Editing an antibody against a Mycobacteriales DNA-binding protein

The surface this antibody covers is a patchwork of helices and loops, where small and hydrophobic side chains mingle with a few charged ones. It belongs to a DNA-binding protein from Mycobacteriales, and the binder is an Fv made of VH and VL chains. All structures and effects on binding here are a model's best guesses, not measurements.

Target: MDIRQDLLAAGPTVPLWPTAGNAVGASRSTTYALAQRGEFPAKVLRLGSSYRVVTADLLALLRIENTAA

Starting design: VH: EVQLQQSGAELVRAGSSVKMSCKASGYEFTVYAMNWVKQRPGQGLEWIGYIVPALGIIKYNEKFKGKTTLTVDKSSSTAYMQLRSLTSEDSAVYFCARDEYRGGSYKFGYWGQGTTLTVSS VL: DIQMTQTTSSLSASLGDRVTISCRASQDISSKLNWYQQKPDGTVSLLIYYASNLQSGVPSRFSGSGSGTDYSLTISNLEQEDIATYFCQQTLRLPATFGGGTKLEIK

Computed backbone of the complex, before any changes:
């Protein structure tokens, strides 16, 4: 499964782990540590007991362009 | 603490190739794209391209496409730029700079010290 | 490509002065403009991003303003360490283009 395809098809947020963490190539422990410190490089939302990452910010950070271009 | 340490000055013959490095430390290397920038003496800055280590995404300024190859070694947290078919026009200082995205815009928040390339005829 | 123009290539001012450096884009860049400082030793650092946001660790005597096609960097209370060349950069579209630079000297 192509990470680029998954992100382009995703809704407005994705799970912090495994989706956002794998997309930036970070380990599970690094991913949660960055989010908990407010240092994850894309916007993180705390929704109940879970972390979500704004998909548009993640796409921009990773320089992923929409395939329609 | 975030540091980009570039390889040393190069003096090379016209027509040859050179590969310079940018070693990153103090952050998770795969998370941020790495940009490369050229500065010729008495001239401004030119963006060469970027590489996204996590996904291997590469974008070149069309002006440098065919001249330049960008690569990374994730295990050593090092970005590389190779320039081929060197001419005197390639004599410049070359910077690496870490890409950042914040608040809807991009910025180069951290820069290497630069690598001076001198191409002799 | 979006062209960035800094019409003033060199500028002299006295310590304590207020200095304004201008940058013009060839089209509206929606405030997606950064300012960089290059010291005489060649070191480059980010000062301002998104037209007016001060980068962390940068002295508050630096400020940015402007919109559309016209942008400015202002340095108040000029200090000796501000001897440098200043570059604007647009980040709206690739290739990310820089202005030609404004060299600041203290007389």

Numbering is sequential along each chain. Each step edits the current lead, initially the starting design, and is compared with it.

1. What does VH Tyr101→Val + Tyr106→Asp do? Prediction: affinity is far lower. In the current lead, Tyr101 rests on target Asp57 and Ala60, while Tyr106 lies against Ala60 and Arg63 and hydrogen-bonds to the Ala60 backbone. Without these two CDR-H3 rings the model cannot place the antibody reliably, perhaps because short side chains cannot span the gap.

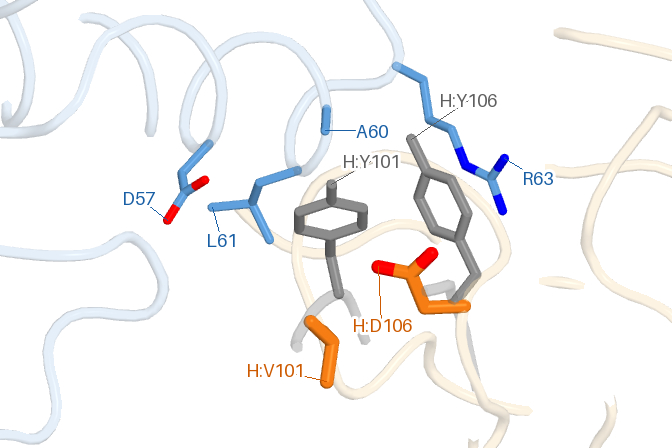
VH Tyr101→Val + Tyr106→Asp overlaid on the earlier pose near Asp57, Ala60 and Arg63, with old side chains gray, new ones orange and target residues blue. Throughout, dashed lines are the polar contacts of just the one model drawn; the description keeps to bonds found in a majority of the models.

2. How does VH Val31→Tyr + Tyr32→Trp fare in CDR-H1? Prediction: affinity is lower. Position 31 still touches target Val24 and Pro41, and position 32 still touches Pro41 and Leu61. VH Ile57 gains contact with target Ile64, but VH Thr30 loses its hydrogen bond to the target's Gly25 backbone. The extra bulk may nudge the loop aside.

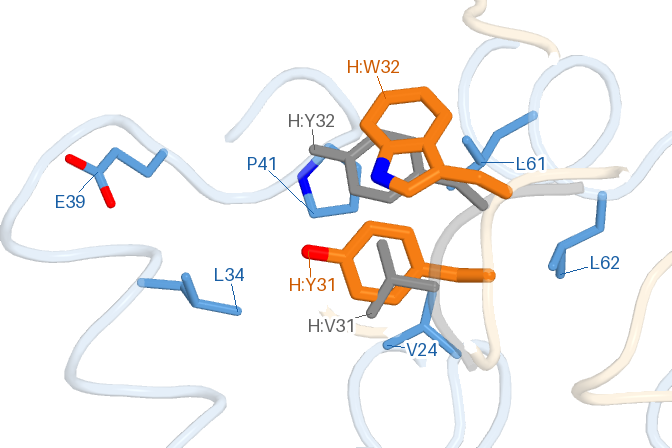
VH Val31→Tyr + Tyr32→Trp beside target Val24, Pro41 and Leu61.

3. What follows from VH Leu55→Arg in CDR-H2? Prediction: a large drop in affinity. Leu55 nestles among target Ile3, Leu62 and Ile64, and with arginine there is no dependable binding pose. A long, charged side chain probably suits this oily cluster poorly.

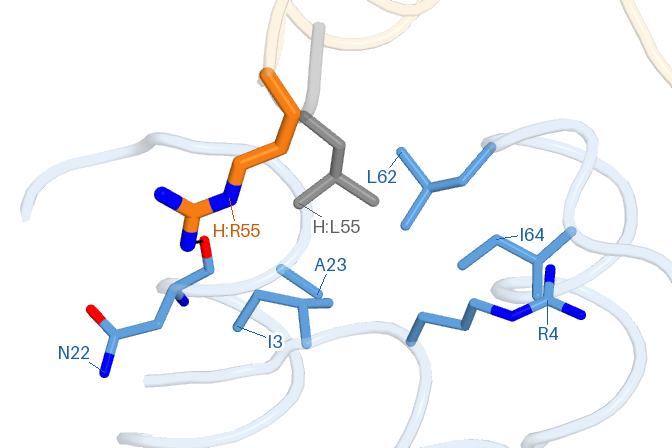
VH Leu55→Arg near target Ile3, Leu62 and Ile64.

4. What about VH Glu28→Thr + Tyr106→Leu? Prediction: affinity is much lower. Glu28 leans on target Thr30, and Tyr106 on Ala60 and Arg63, but the variant's placement is uncertain. Leucine cannot make tyrosine's side-chain hydrogen bonds, though either edit could be responsible.

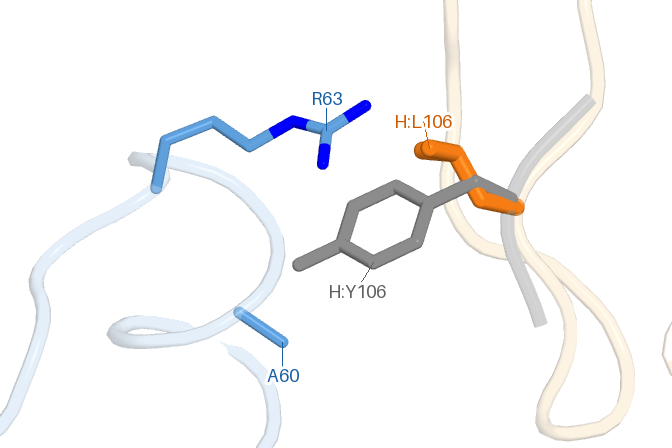
VH Tyr106→Leu overlaid on the earlier pose, with target Ala60 and Arg63.

5. How does VH Val31→Gln + Leu55→Arg compare? Prediction: far lower affinity. Polar side chains replace two that meet hydrophobic target residues, Val24 and Pro41 in one case and the Ile3 cluster in the other. No convincing pose emerges. Arg55 does that alone in step 3, so we learn little about glutamine.

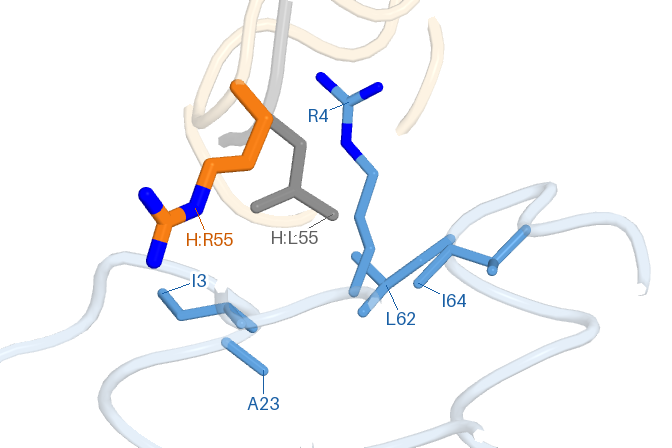
VH Leu55→Arg overlaid on the earlier pose, among target Ile3, Leu62 and Ile64.

6. What happens with VH Tyr32→Asp + Tyr101→Phe? Prediction: affinity falls steeply, and the model cannot settle on a complex. Phenylalanine keeps the ring that meets target Asp57 and Ala60, whereas aspartate swaps the ring beside Pro41 and Leu61 for a charge. Aspartate looks the likelier cause, but neither is tested alone.

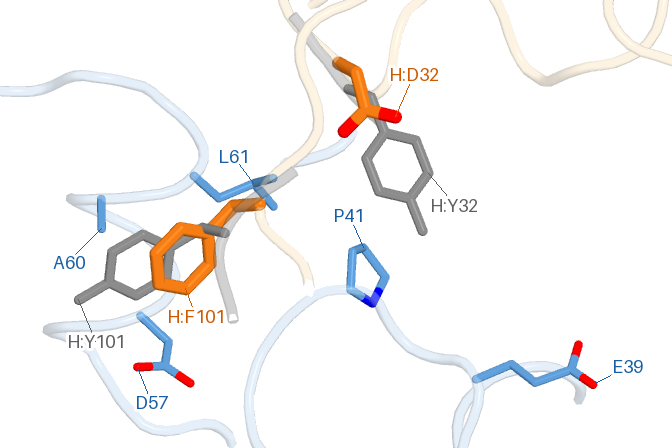
VH Tyr32→Asp + Tyr101→Phe with target Pro41, Asp57, Ala60 and Leu61.

7. Where does VH Asp99→Trp + VL Leu94→Glu lead? Prediction: to much lower affinity. Asp99 in CDR-H3 forms a salt bridge with target Arg63, which Leu94 in CDR-L3 only grazes. The variant has no trustworthy pose, suggesting that the new glutamate cannot make up for trading that bridge for a bulky ring.

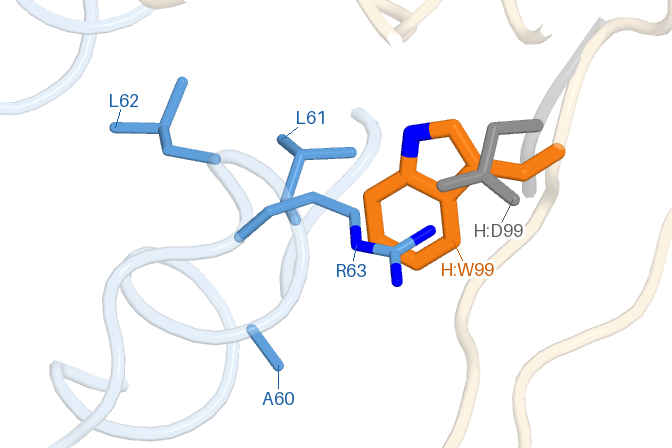
VH Asp99→Trp beside target Ala60, Leu61, Leu62 and Arg63.

8. And VH Tyr106→Met + VL Leu94→Lys? Prediction: affinity is far lower. Methionine removes the ring and hydroxyl from beside target Ala60 and Arg63, while lysine adds a positive charge at a position near that arginine. Both could contribute to the model's failure to dock the pair convincingly.

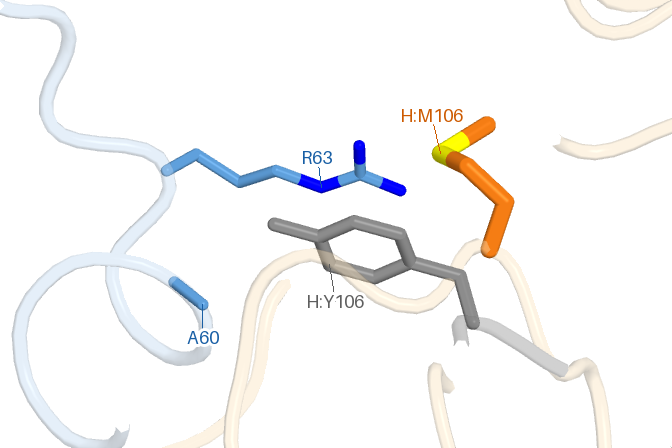
VH Tyr106→Met overlaid on the earlier pose, next to target Ala60 and Arg63.

9. What is the effect of VH Thr30→Val? Prediction: sharply lower affinity. This CDR-H1 threonine hydrogen-bonds to the backbone of target Val24 and Gly25. Valine has nearly the same shape, with a methyl in place of the hydroxyl, yet the pose becomes unreliable. The hydroxyl appears to be an anchor.

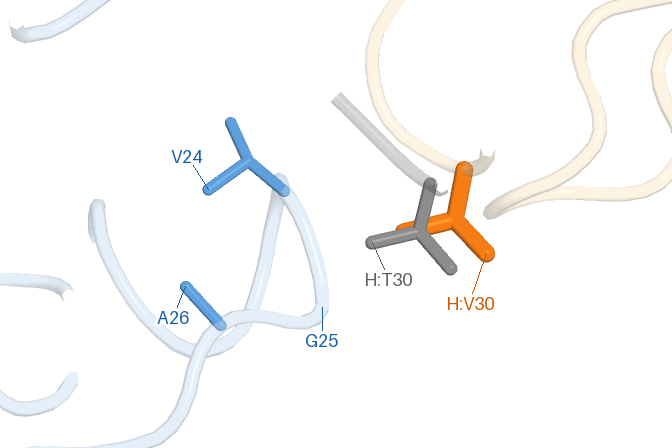
VH Thr30→Val near target Val24, Gly25 and Ala26.

10. How does VH Tyr106→His do? Prediction: affinity is lower. Histidine still lies against target Arg63 but loses both the contact with Ala60 and the hydrogen bond to its backbone. A smaller ring seems to do only part of tyrosine's job.

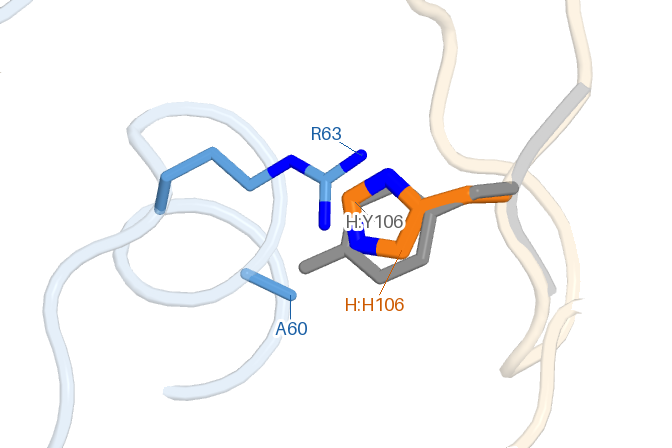
VH Tyr106→His with target Ala60 and Arg63.

11. What comes of VH Thr30→Ser? Prediction: lower affinity. Serine keeps the hydrogen bond to target Val24 but not the one to Gly25, and VH Ile57 loses touch with target Arg4. Read alongside step 9, this suggests the hydroxyl secures the pose while threonine's methyl helps orient it.

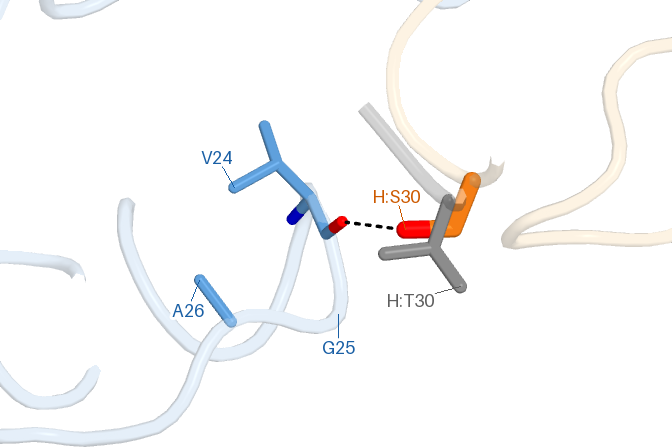
VH Thr30→Ser beside target Val24, Gly25 and Ala26.

12. What does VH Ala54→Ser + VL Leu94→Asp do? Prediction: affinity is higher. Serine in CDR-H2 keeps alanine's contact with target Val24 and adds a hydrogen bond to the Ala23 backbone. Aspartate turns leucine's glancing contact with target Arg63 into a salt bridge, and another appears between VH Lys59 and target Glu65. The credit cannot be divided, and both edits enter the current lead.

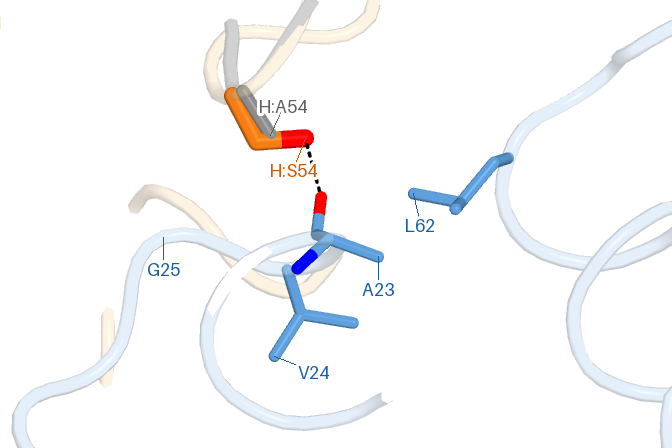
VH Ala54→Ser near target Ala23, Val24 and Gly25.

13. How about VH Tyr50→Arg + Leu55→Thr, both in CDR-H2? Prediction: affinity is far lower. Arginine touches target Arg63 as tyrosine does, but sets two positive charges side by side. Threonine keeps no steady hold on target Ile3, Leu62 or Ile64. The antibody shifts and the VH Lys59 salt bridge breaks, plausibly through both repulsion and lost packing.

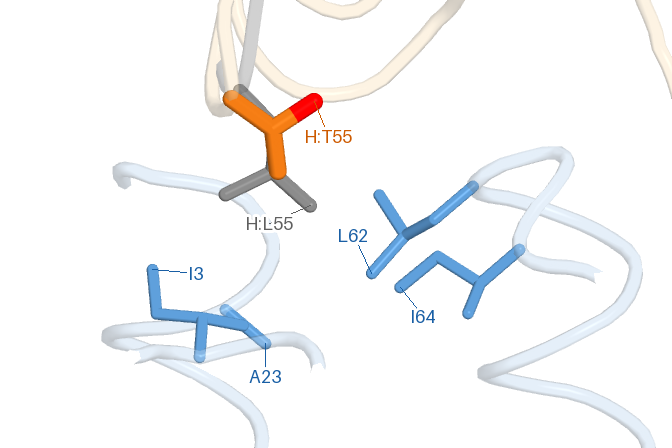
VH Leu55→Thr with target Ile3, Leu62 and Ile64.

14. What follows from VH Glu28→Asp + Tyr106→Ile? Prediction: a steep fall in affinity, with no secure pose. The acid beside target Thr30 is shortened, and the ring that meets Ala60 and Arg63 is gone. Step 10 makes the loss of tyrosine the stronger suspect, though position 28 is not cleared.

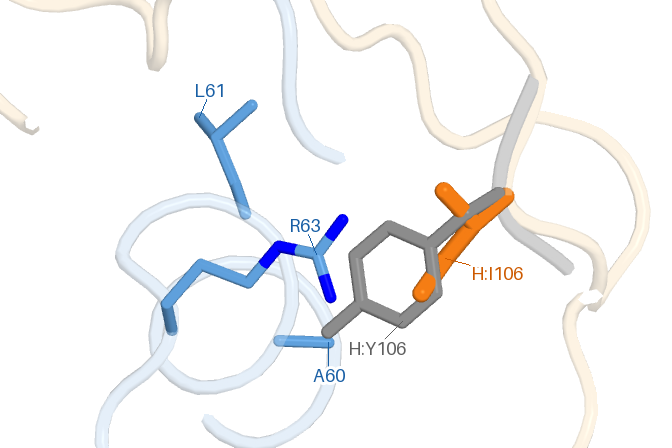
VH Tyr106→Ile overlaid on the earlier pose, near target Ala60, Leu61 and Arg63.

15. How does VH Val31→Ile fare? Prediction: affinity is higher. Isoleucine meets the same target residues as valine, Val24 and Pro41, so no new partner explains the gain. One more carbon may simply fill this hydrophobic spot more snugly. The edit joins the current lead.

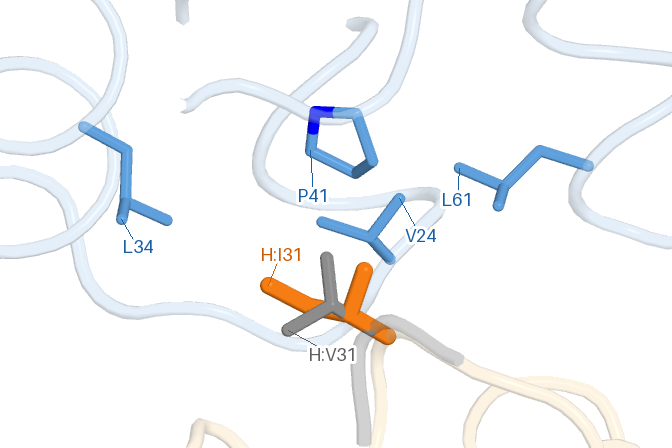
VH Val31→Ile beside target Val24, Leu34 and Pro41.

16. What happens with VH Ala33→Pro + Pro53→Ile? Prediction: much higher affinity. Ala33 in CDR-H1 only brushes target Arg63, whereas proline sits against Leu61. Position 53 in CDR-H2 has no lasting target contact before or after. VH Ile31 now reaches target Leu34 and VH Tyr101 reaches Leu61, so moving a proline between loops may reshape them for a closer fit. Neither edit is tested alone, and both pass into the current lead.

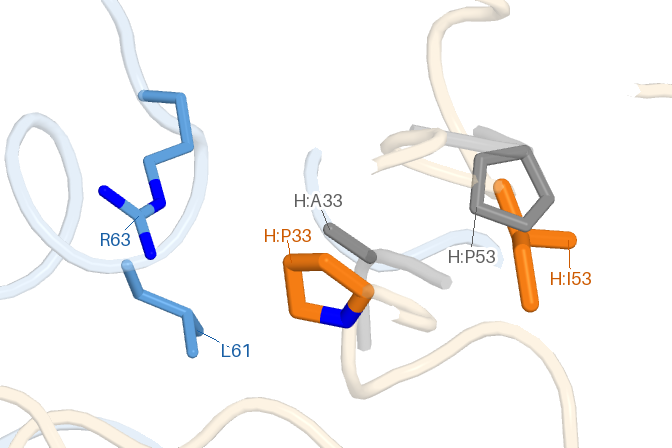
VH Ala33→Pro + Pro53→Ile with target Leu61 and Arg63.

17. Where does VH Tyr101→Thr + Tyr106→Lys lead? Prediction: to far lower affinity. Tyr101 covers target Asp57, Ala60 and Leu61, but threonine merely skims Pro41, Ala60 and Leu61. Lysine gives up the Ala60 hydrogen bond and presses a positive charge against target Arg63, which also loses its salt bridge to VL Asp94. Thinner packing and repulsion probably both contribute.

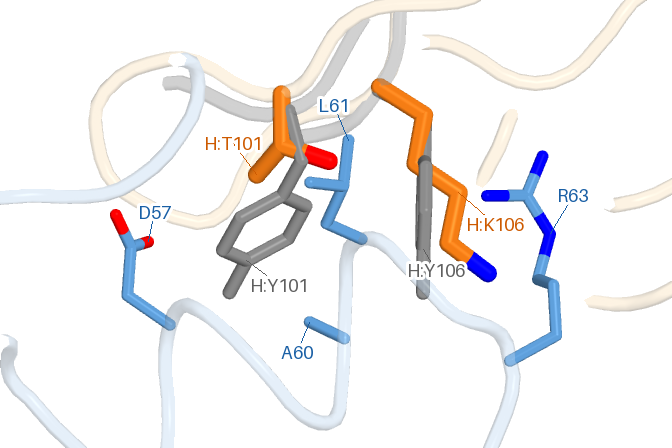
VH Tyr101→Thr + Tyr106→Lys near target Asp57, Ala60, Leu61 and Arg63.

The best design overall comes from step 16 and carries VH Val31→Ile + Ala33→Pro + Pro53→Ile + Ala54→Ser + VL Leu94→Asp. Its predicted affinity is far higher than the starting design's, and the model is confident of its interface.

Final design: VH: EVQLQQSGAELVRAGSSVKMSCKASGYEFTIYPMNWVKQRPGQGLEWIGYIVISLGIIKYNEKFKGKTTLTVDKSSSTAYMQLRSLTSEDSAVYFCARDEYRGGSYKFGYWGQGTTLTVSS VL: DIQMTQTTSSLSASLGDRVTISCRASQDISSKLNWYQQKPDGTVSLLIYYASNLQSGVPSRFSGSGSGTDYSLTISNLEQEDIATYFCQQTLRDPATFGGGTKLEIK

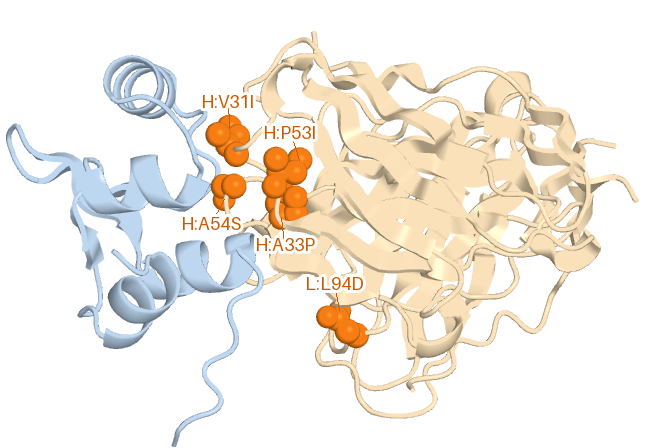
The whole final complex, with the target pale blue, the binder pale orange and side chains that differ from the start as orange spheres.

So what does this target want? The predictions favor surrounding its Arg63 with acids and aromatic rings: VH Asp99 and VL Asp94 for salt bridges, VH Tyr50 and Tyr106 for packing. Asp94 does, however, sit close to the like-charged target Glu65.

On the hydrophobic patches, they favor VH Leu55 against target Ile3, Leu62 and Ile64, and VH Ile31 against Val24, Leu34 and Pro41. VH Tyr32 covers Pro41, while VH Tyr101 and Pro33, the latter introduced with Ile53, meet Leu61. For the target's backbone, they favor hydroxyls: VH Thr30 for Val24 and Gly25, Tyr106 for Ala60 and, with less direct evidence, Ser54 for Ala23.

The predictions argue against replacing VH Thr30, Leu55 or Tyr106, even with close relatives in the case of Thr30. On the evidence of paired edits, they also discourage positive charges beside target Arg63 and enlarging VH positions 31 and 32 together.